# Sequential changes to a three-helix minibinder against Mucilaginibacter TonB

The target was the protein TonB from Mucilaginibacter.

Target sequence: MKRILSAAMFIMGALATKAQTTDTTKAKDPVFTSVEQVPVFPGGLQKLAILIHENFKYPKGDTIEGRVYVVFVVEKDGSLSDLKIAKSLSKATDTEALRLIKMTSPWQPGMRGGQPVRVQYALPINFKRSH

Starting binder sequence: SLRRILRLVKYTTAHIRRLNDYLEIAEAAGDPEKLEKYLNSFLITFAVGVYLLGRLSRYPEARRVAERFDRILDRAYRRFERIVARVERRLAAQ

Here is the predicted structure of the unmutated complex.
Amino acid sequence: MKRILSAAMFIMGALATKAQTTDTTKAKDPVFTSVEQVPVFPGGLQKLAILIHENFKYPKGDTIEGRVYVVFVVEKDGSLSDLKIAKSLSKATDTEALRLIKMTSPWQPGMRGGQPVRVQYALPINFKRSH
Amino acid sequence: SLRRILRLVKYTTAHIRRLNDYLEIAEAAGDPEKLEKYLNSFLITFAVGVYLLGRLSRYPEARRVAERFDRILDRAYRRFERIVARVERRLAAQ
Repeated sequence: MKRILSAAMFIMGALATKAQTTDTTKAKDPVFTSVEQVPVFPGGLQKLAILIHENFKYPKGDTIEGRVYVVFVVEKDGSLSDLKIAKSLSKATDTEALRLIKMTSPWQPGMRGGQPVRVQYALPINFKRSH
Repeated sequence: SLRRILRLVKYTTAHIRRLNDYLEIAEAAGDPEKLEKYLNSFLITFAVGVYLLGRLSRYPEARRVAERFDRILDRAYRRFERIVARVERRLAAQ
């Protein structure tokens, strides 16, 4: 086991507690955080950034700047689920961040052992007023 | 506990920076196996970092540490995006 994987297992212990609670309360497949192939937005990260930028709508009347972090699951079929705000900025910015992430569906799913699996992903959405 | 979260934040900060360094080395070497390995490790580590930021942000006494960690994660992700963009351009030119 690589040193990186050992440290990731320690940190993932806290995440696994959250994931274990989800797994024990519902008959869903496990969510992985370590996979051979990560989920991919069709066309790659550059096209994802362009899509988000082109559809970005700064909330009207909101001057707050910062980052909203969204955590979600990429499902085996590439659909997105379990969208959560991991770090909030404001209700309006959080709502916009969720809207933007939802419109990126579907993705190419992550792979483990040659099989598509459920994978947790996180994205920052920047709220910065431009001039 | 807050003490444990802060310890994990310190580790995650060092680790995510190292992963970006390793990605740039693998990019310069043209090593696709290491590129895939470090890309996967970065995304895992970033997701853990985002989780920790969410936990840390619930402690008012840690507000400045949370703000610093937020900037560290943002800088790390932007650097990661630039590396991936260069790799994607190289592959498209082949």

All structures described here, and all judgments of better or worse binding, are computational estimates from predicted interfaces; none has been measured.

## 1. Ile44→Gln

Ile44, on the binder's second helix, packed against Thr33 and Ser34 in a loop of the target. The change put a polar amide in place of a hydrocarbon side chain. The Ile44→Gln variant was predicted to bind the target better than the starting design, and it became the incumbent. In the model, Gln44 kept both loop contacts, added Val38, and hydrogen-bonded through its side chain to the backbone of Val35. Asn40 lost its own bond to that backbone, and Ala85 lost its packing on Gln46. A polar side chain probably suited this exposed, polar loop better than Ile.

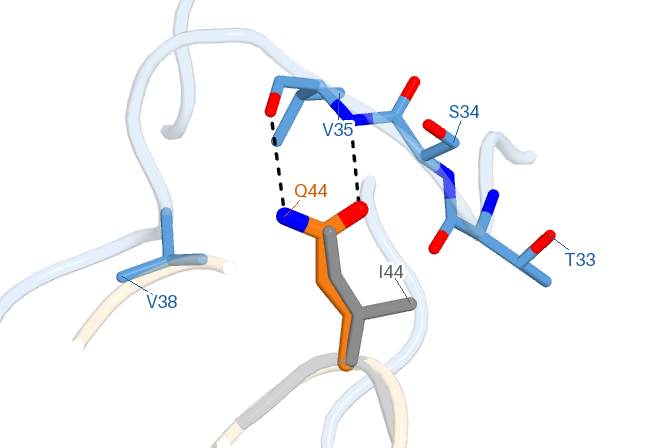
Close-up of Ile44→Gln, with the old side chain in gray, the new one in orange and target residues Thr33, Ser34, Val35 and Val38 in blue. These views use one predicted model apiece and draw its polar contacts as dashes; some don't hold up in repeat predictions, and the text doesn't count them.

## 2. Leu53→Trp and Asp70→Trp

Leu53, on helix 2, packed on the target's Tyr69 and Lys87. Asp70, on helix 3, formed salt bridges with Arg67 and Lys87 and hydrogen-bonded to Tyr69, in part through its own backbone. Both became Trp. The double change was predicted to leave the binder's hold on the target much looser than the incumbent's, so neither was kept. The model gave no reliable placement for either new side chain. Trp carries no charge to answer Arg67 and Lys87, which may have contributed, but the two changes were not separated.

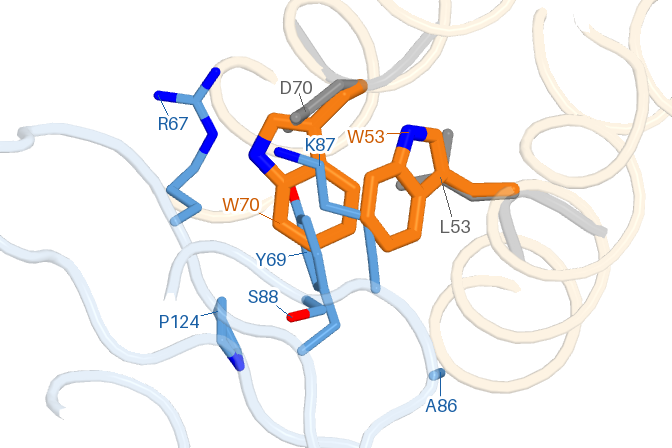
Close-up of Asp70→Trp and Leu53→Trp, with target residues including Arg67, Tyr69, Ala86 and Lys87.

## 3. Leu39→Ala, Arg71→Gly and Tyr77→Met

In the incumbent, Leu39 on helix 2 made only slight contact with Val38 of the target, and Arg71 on helix 3 only slight contact with Arg67. Tyr77, also on helix 3, packed on Pro124. By the model's reckoning, the triple variant was a much weaker binder than the incumbent, which stood. No trustworthy interface was predicted, so there were no new contacts to compare. Glycine tends to loosen helices and Met lacks the aromatic ring of Tyr; either could have mattered, and the result assigns no share to any one change.

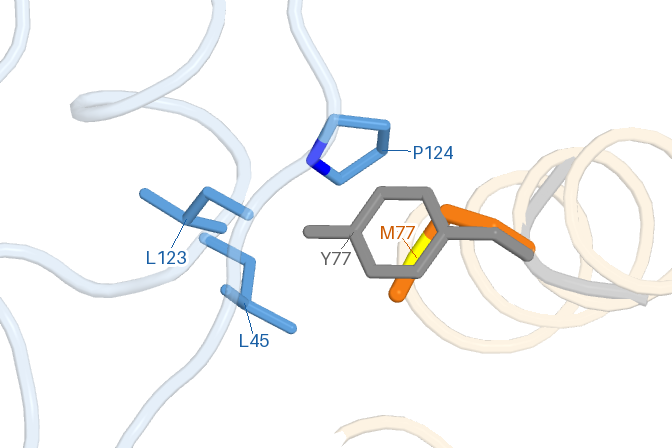
Close-up of Tyr77→Met, with target residues Leu45, Leu123 and Pro124.

## 4. Asp70→Gln

This change tested Asp70 alone, replacing its acid with a neutral amide. The residue had bridged Arg67 and Lys87 and had both bonded to and packed on Tyr69. Against the target, Asp70→Gln was predicted to make for a worse binder, and the incumbent was retained. Gln70 still packed on Tyr69 and Lys87, but the salt bridges and hydrogen bonds were gone. The binder also settled differently: Gln44, Ala47 and Val50 gained packing on Val35, Tyr121 and Val71 respectively, while Phe46 lost Ala122 and Leu53 lost Tyr69. The likely reason is the missing negative charge opposite two basic residues.

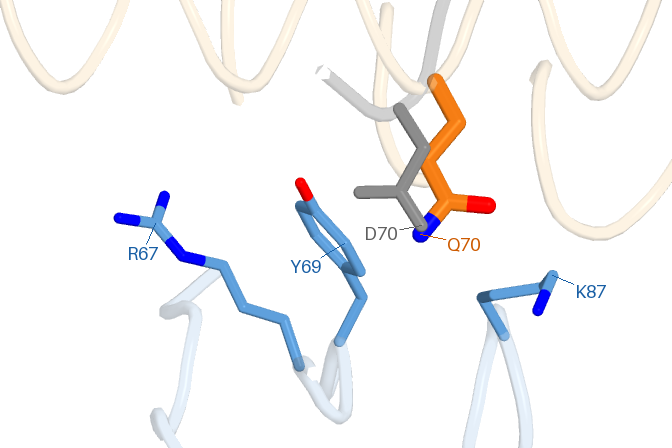
Close-up of Asp70→Gln, with target residues Arg67, Tyr69 and Lys87.

## 5. Pro32→Arg and Ala47→Phe

Both positions lie on helix 2. Pro32 had no steady contact with the target, and Ala47 only grazed Ala122. The pair of changes was predicted to favor binding to the target, and both were carried into a new incumbent. Phe47 now packed on Val71, Gln120 and Ala122, whereas Arg32 still made no steady contact. The larger, aromatic side chain at 47 is the likelier source of the gain, since it covered more of the target's strand surface, but Arg32 was never tested apart from it.

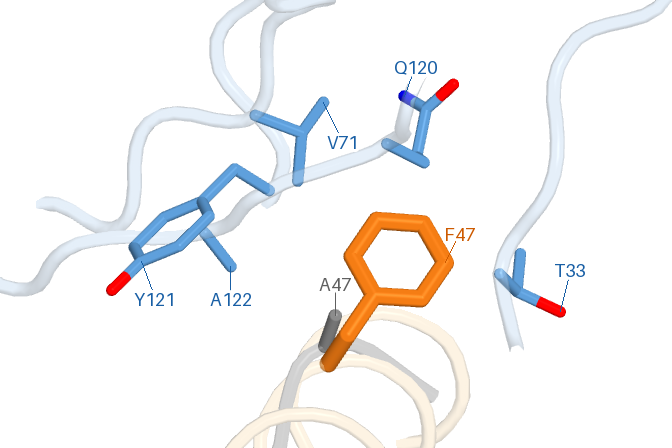
Close-up of Ala47→Phe, with target residues Thr33, Val71, Gln120, Tyr121 and Ala122.

## 6. Gly54→Val, Asp74→Glu and Leu91→Asp

Gly54 on helix 2 lightly touched the target's Ala86. Asp74 on helix 3 packed on and formed a salt bridge with Arg67, and hydrogen-bonded to Asn126. Leu91, farther along helix 3, had no steady contact. The triple variant probably binds much less strongly than the incumbent, according to the prediction, and was set aside. Val54 packed on Ala86 and Glu74 kept its salt bridge, but the bond to Asn126 disappeared. The binder shifted, bringing Phe47 against Met12 and Tyr51 against Leu15. The lost bond may have counted, though it hardly explains so large a drop.

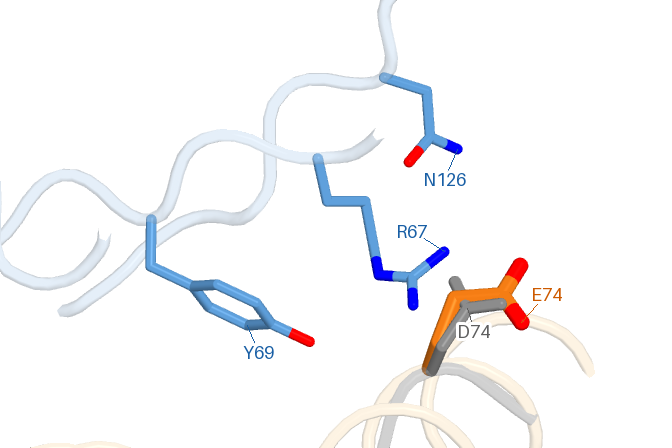
Close-up of Asp74→Glu, with target residues Arg67, Tyr69 and Asn126.

## 7. Lys37→Glu

Lys37, on helix 2, had no steady contact with the target. This single change reversed its charge. The Lys37→Glu variant was predicted to bind the target worse than the incumbent, which remained in place. Glu37 made no steady contact either, although the binder's position shifted. The contacts do not explain the result.

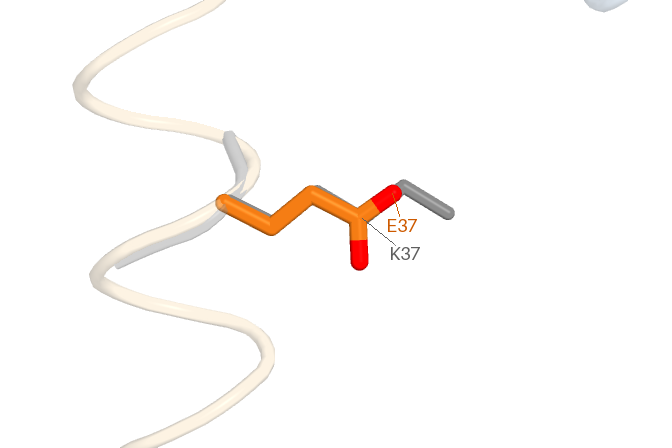
Close-up of Lys37→Glu, where no target residue is close enough to be drawn.

## 8. Asp70→Ser

Asp70 was again changed alone, this time to a small, neutral, polar residue. In the incumbent it still held Arg67 and Lys87 by salt bridges and Tyr69 by hydrogen bonds and packing. Asp70→Ser was predicted to leave the binder's hold much looser than the incumbent's, and it was not adopted. No reliable placement emerged for Ser70. Ser can form hydrogen bonds but has no negative charge, so it could not have replaced the salt bridges.

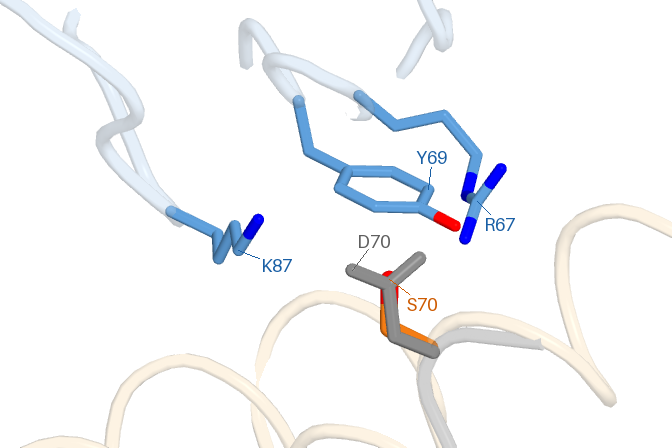
Close-up of Asp70→Ser, with target residues Arg67, Tyr69 and Lys87.

## 9. Asp70→Met and Glu88→Leu

Here two acidic residues of helix 3 became hydrophobic. Asp70 had its contacts with Arg67, Tyr69 and Lys87; Glu88 packed on Gly44 and hydrogen-bonded through its side chain to the backbone of Leu45 and Gln46. By the model's reckoning, the double variant was a much weaker binder than the incumbent, which was kept. Neither new side chain was placed with confidence. Neither Met nor Leu can supply the charge or hydrogen bonds of the acid it replaced, but the two effects could not be told apart.

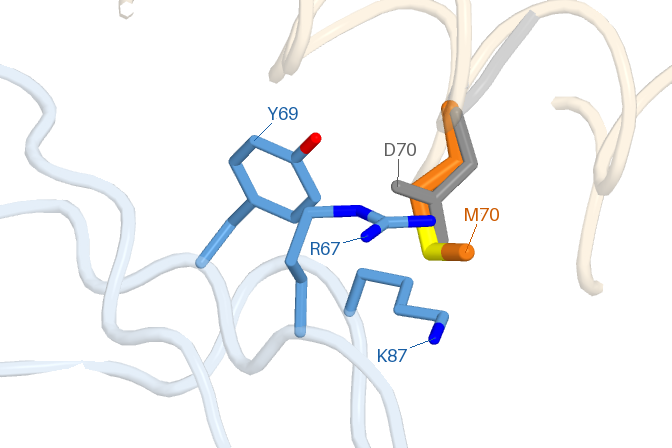
Close-up of Asp70→Met, with target residues Arg67, Tyr69 and Lys87.

## 10. Phe46→Leu and Asp74→Glu

Phe46 on helix 2 packed on Tyr69, Ala122 and Pro124 of the target. Asp74 on helix 3 had its salt bridge with Arg67 and its bond to Asn126. Against the target, the pair was predicted to make for a much worse binder, and the incumbent stood. The model offered no dependable pose for either residue. Leu is smaller than Phe and has no aromatic ring, so it may have filled its site less well; the contribution of Glu74 remains open.

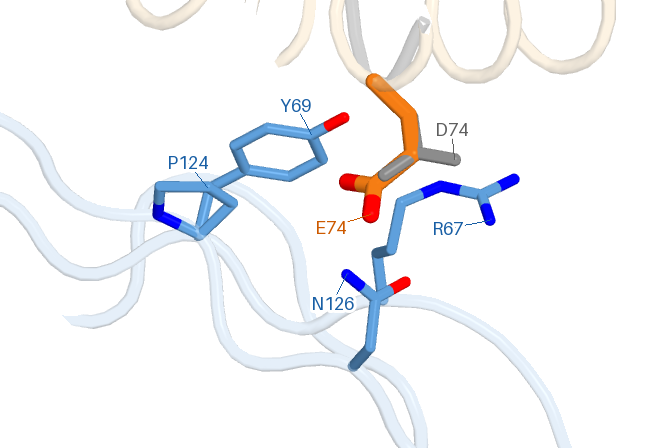
Close-up of Asp74→Glu, with target residues Arg67, Tyr69, Pro124 and Asn126.

## 11. Arg71→Ala and Val87→Asn

Both residues lie on helix 3. Arg71 made marginal contact with the target's Arg67, and Val87 had no steady contact. The two changes together were predicted to disfavor binding strongly, and neither was carried forward. Ala71 remained at the margin of Arg67 and Asn87 touched nothing steadily. The binder shifted, and Val48 gained packing on Met12 and Leu15. These contacts give no clear reason for the loss.

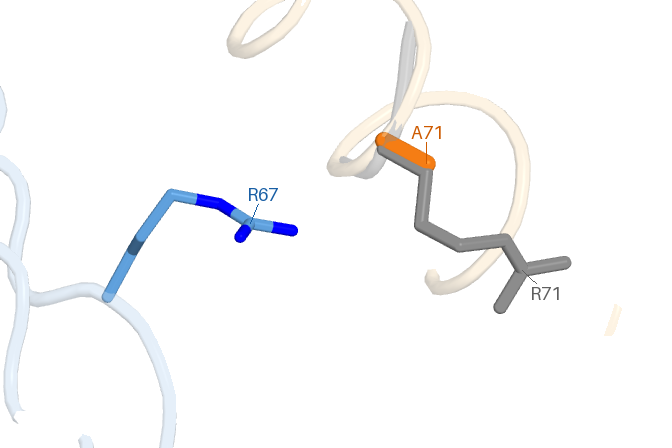
Close-up of Arg71→Ala, with target residue Arg67.

## 12. Gln44→Tyr, Tyr77→Ile and Leu91→Trp

Gln44, retained since the first design, packed on Thr33 and Ser34. Tyr77 packed on Leu123 and Pro124, and Leu91 had no steady contact. The triple variant probably binds much less strongly than the incumbent, by the same computed estimate, and was dropped. None of the three new side chains was placed reliably. Ile77 lacked the aromatic ring that had faced Pro124, and Tyr44 was much bulkier than Gln, but the combination hides which change did the harm.

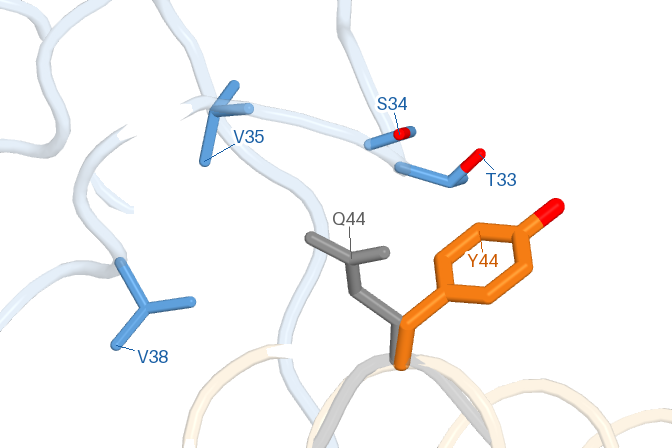
Close-up of Gln44→Tyr, with target residues Thr33, Ser34, Val35 and Val38.

## 13. Asn40→Tyr and Arg71→Tyr

Asn40 on helix 2 packed on Val38 and hydrogen-bonded through its side chain to the backbone of Glu36. Arg71 again sat at the edge of Arg67. The double variant was predicted to bind the target much worse than the incumbent, which was unchanged. Yet Tyr40 made more contacts than Asn40 had: it packed on Thr33, Ser34, Val35 and Val38 and bonded to the backbone of Thr33. Tyr71 still made only marginal contact. The binder shifted, and His15, Tyr22 and Val48 reached Ile4, Met1 and Met12 of the target. The added contacts do not account for the loss; bulky Tyr40 may have displaced the binder from a better fit.

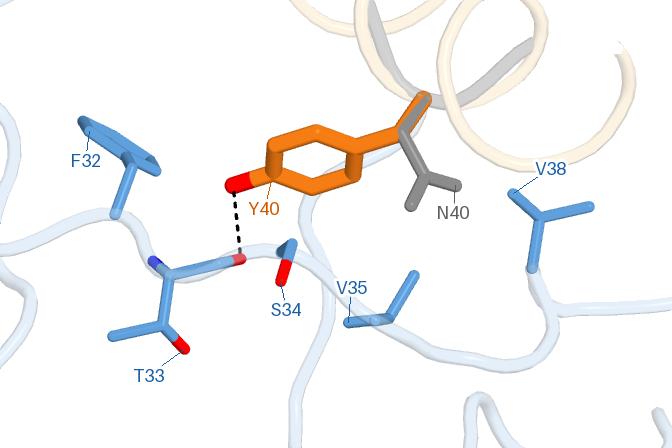
Close-up of Asn40→Tyr, with target residues Phe32, Thr33, Ser34, Val35 and Val38.

## 14. Asn40→Asp and Tyr77→Trp

Asn40 had the same bond to Glu36 and packing on Val38, and Tyr77 packed on Leu123 and Pro124. The pair was predicted to leave the binder's hold much looser than the incumbent's, and was rejected. Asp40 kept Val38 but lost the hydrogen bond, while Trp77 kept both of its neighbors. Elsewhere, Phe46 lost Ala122 and Asp70 lost its packing on Tyr69. Exchanging a neutral amide for a negative charge at position 40 may have hurt, but Trp77 cannot be cleared.

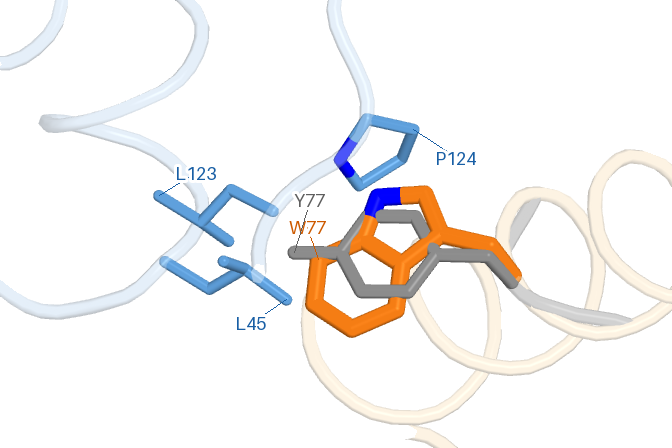
Close-up of Tyr77→Trp, with target residues Leu45, Leu123 and Pro124.

## 15. Glu36→Val, Leu39→Thr and Ala85→Leu

Glu36 on helix 2 had no steady contact with the target, and Leu39 only brushed Val38. Ala85 on helix 3 packed on Gln46. By the model's reckoning, the triple variant was a stronger binder than the incumbent, and all three changes were carried forward. Leu85 packed on both Leu45 and Gln46, while Val36 and Thr39 made no steady contact. The binder shifted: Asn40 gained a bond to the backbone of Val38, and Phe80 lost Leu45. Greater hydrophobic contact at position 85 is a plausible reason, although the three changes were not separated.

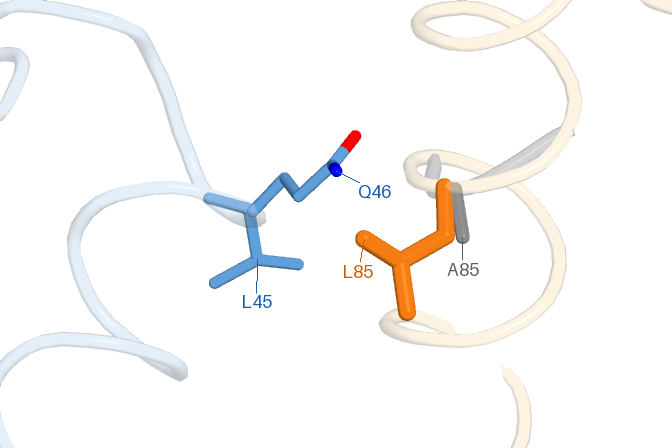
Close-up of Ala85→Leu, with target residues Leu45 and Gln46.

## 16. Val36→Phe and Tyr51→Met

Both positions lie on helix 2. Val36, from the preceding design, had no steady contact, and Tyr51 packed on the target's Leu15. Against the target, the pair was predicted to make for a better binder, and both changes were retained. Phe36 now packed on Gln37, and Met51 packed on Val71 instead of Leu15. Two hydrophobic side chains thus met the central surface, which may explain the gain; their separate shares are unknown.

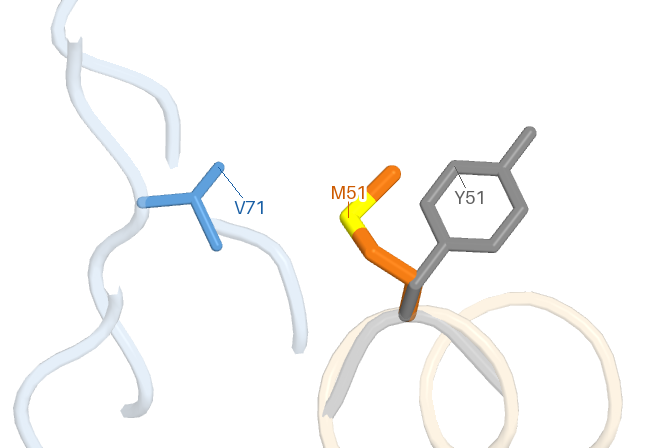
Close-up of Tyr51→Met, with target residue Val71.

## The final design

The last variant was the best overall, and was predicted to bind far better than the starting design. It carried Arg32, Phe36, Thr39, Gln44, Phe47, Met51 and Leu85.

Final binder sequence: SLRRILRLVKYTTAHIRRLNDYLEIAEAAGDREKLFKYTNSFLQTFFVGVMLLGRLSRYPEARRVAERFDRILDRAYRRFERIVLRVERRLAAQ

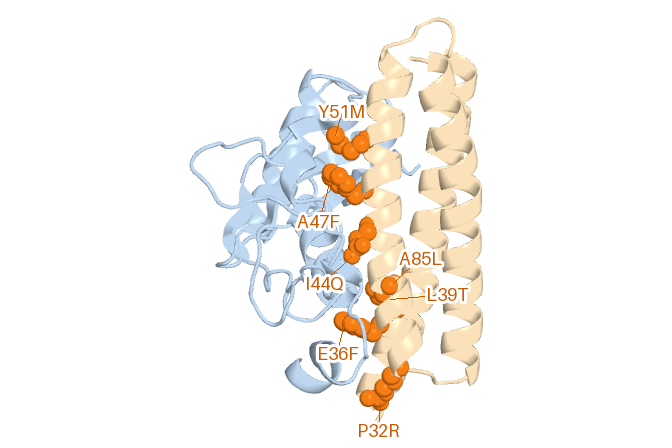
The whole final complex, with the target in pale blue, the binder in pale orange and the side chains that differ from the start as orange spheres.

## What this target wants from a binder

The predictions favored an acid at position 70 most clearly. Asp70 faced Arg67, Lys87 and Tyr69, and both neutral replacements tested alone, Gln and Ser, lost ground; Trp and Met also failed, in combinations. Asp74, opposite Arg67, appeared worth keeping, since Glu occurred only in losing combinations. Glu88 had a similar claim, on weaker evidence.

On helix 2, the polar loop around Thr33 to Val38 favored Gln44 over Ile. Asn40 is best left alone, as both Tyr and Asp there accompanied large losses. The strand surface favored hydrophobic side chains: Phe46 on Tyr69, Ala122 and Pro124, Phe47 on Val71 and its neighbors, Leu53 on Tyr69 and Lys87, and probably Met51 on Val71. Tyr77 suited Pro124, and Leu85 suited Leu45 and Gln46, though the evidence for both came from combined changes.

The predictions advised against removing the charge at position 70, and against judging a change by its contact count, as Tyr40 showed. They also advised caution at positions with little contact: Lys37→Glu lost ground alone, and every change at Arg71 came in a losing combination.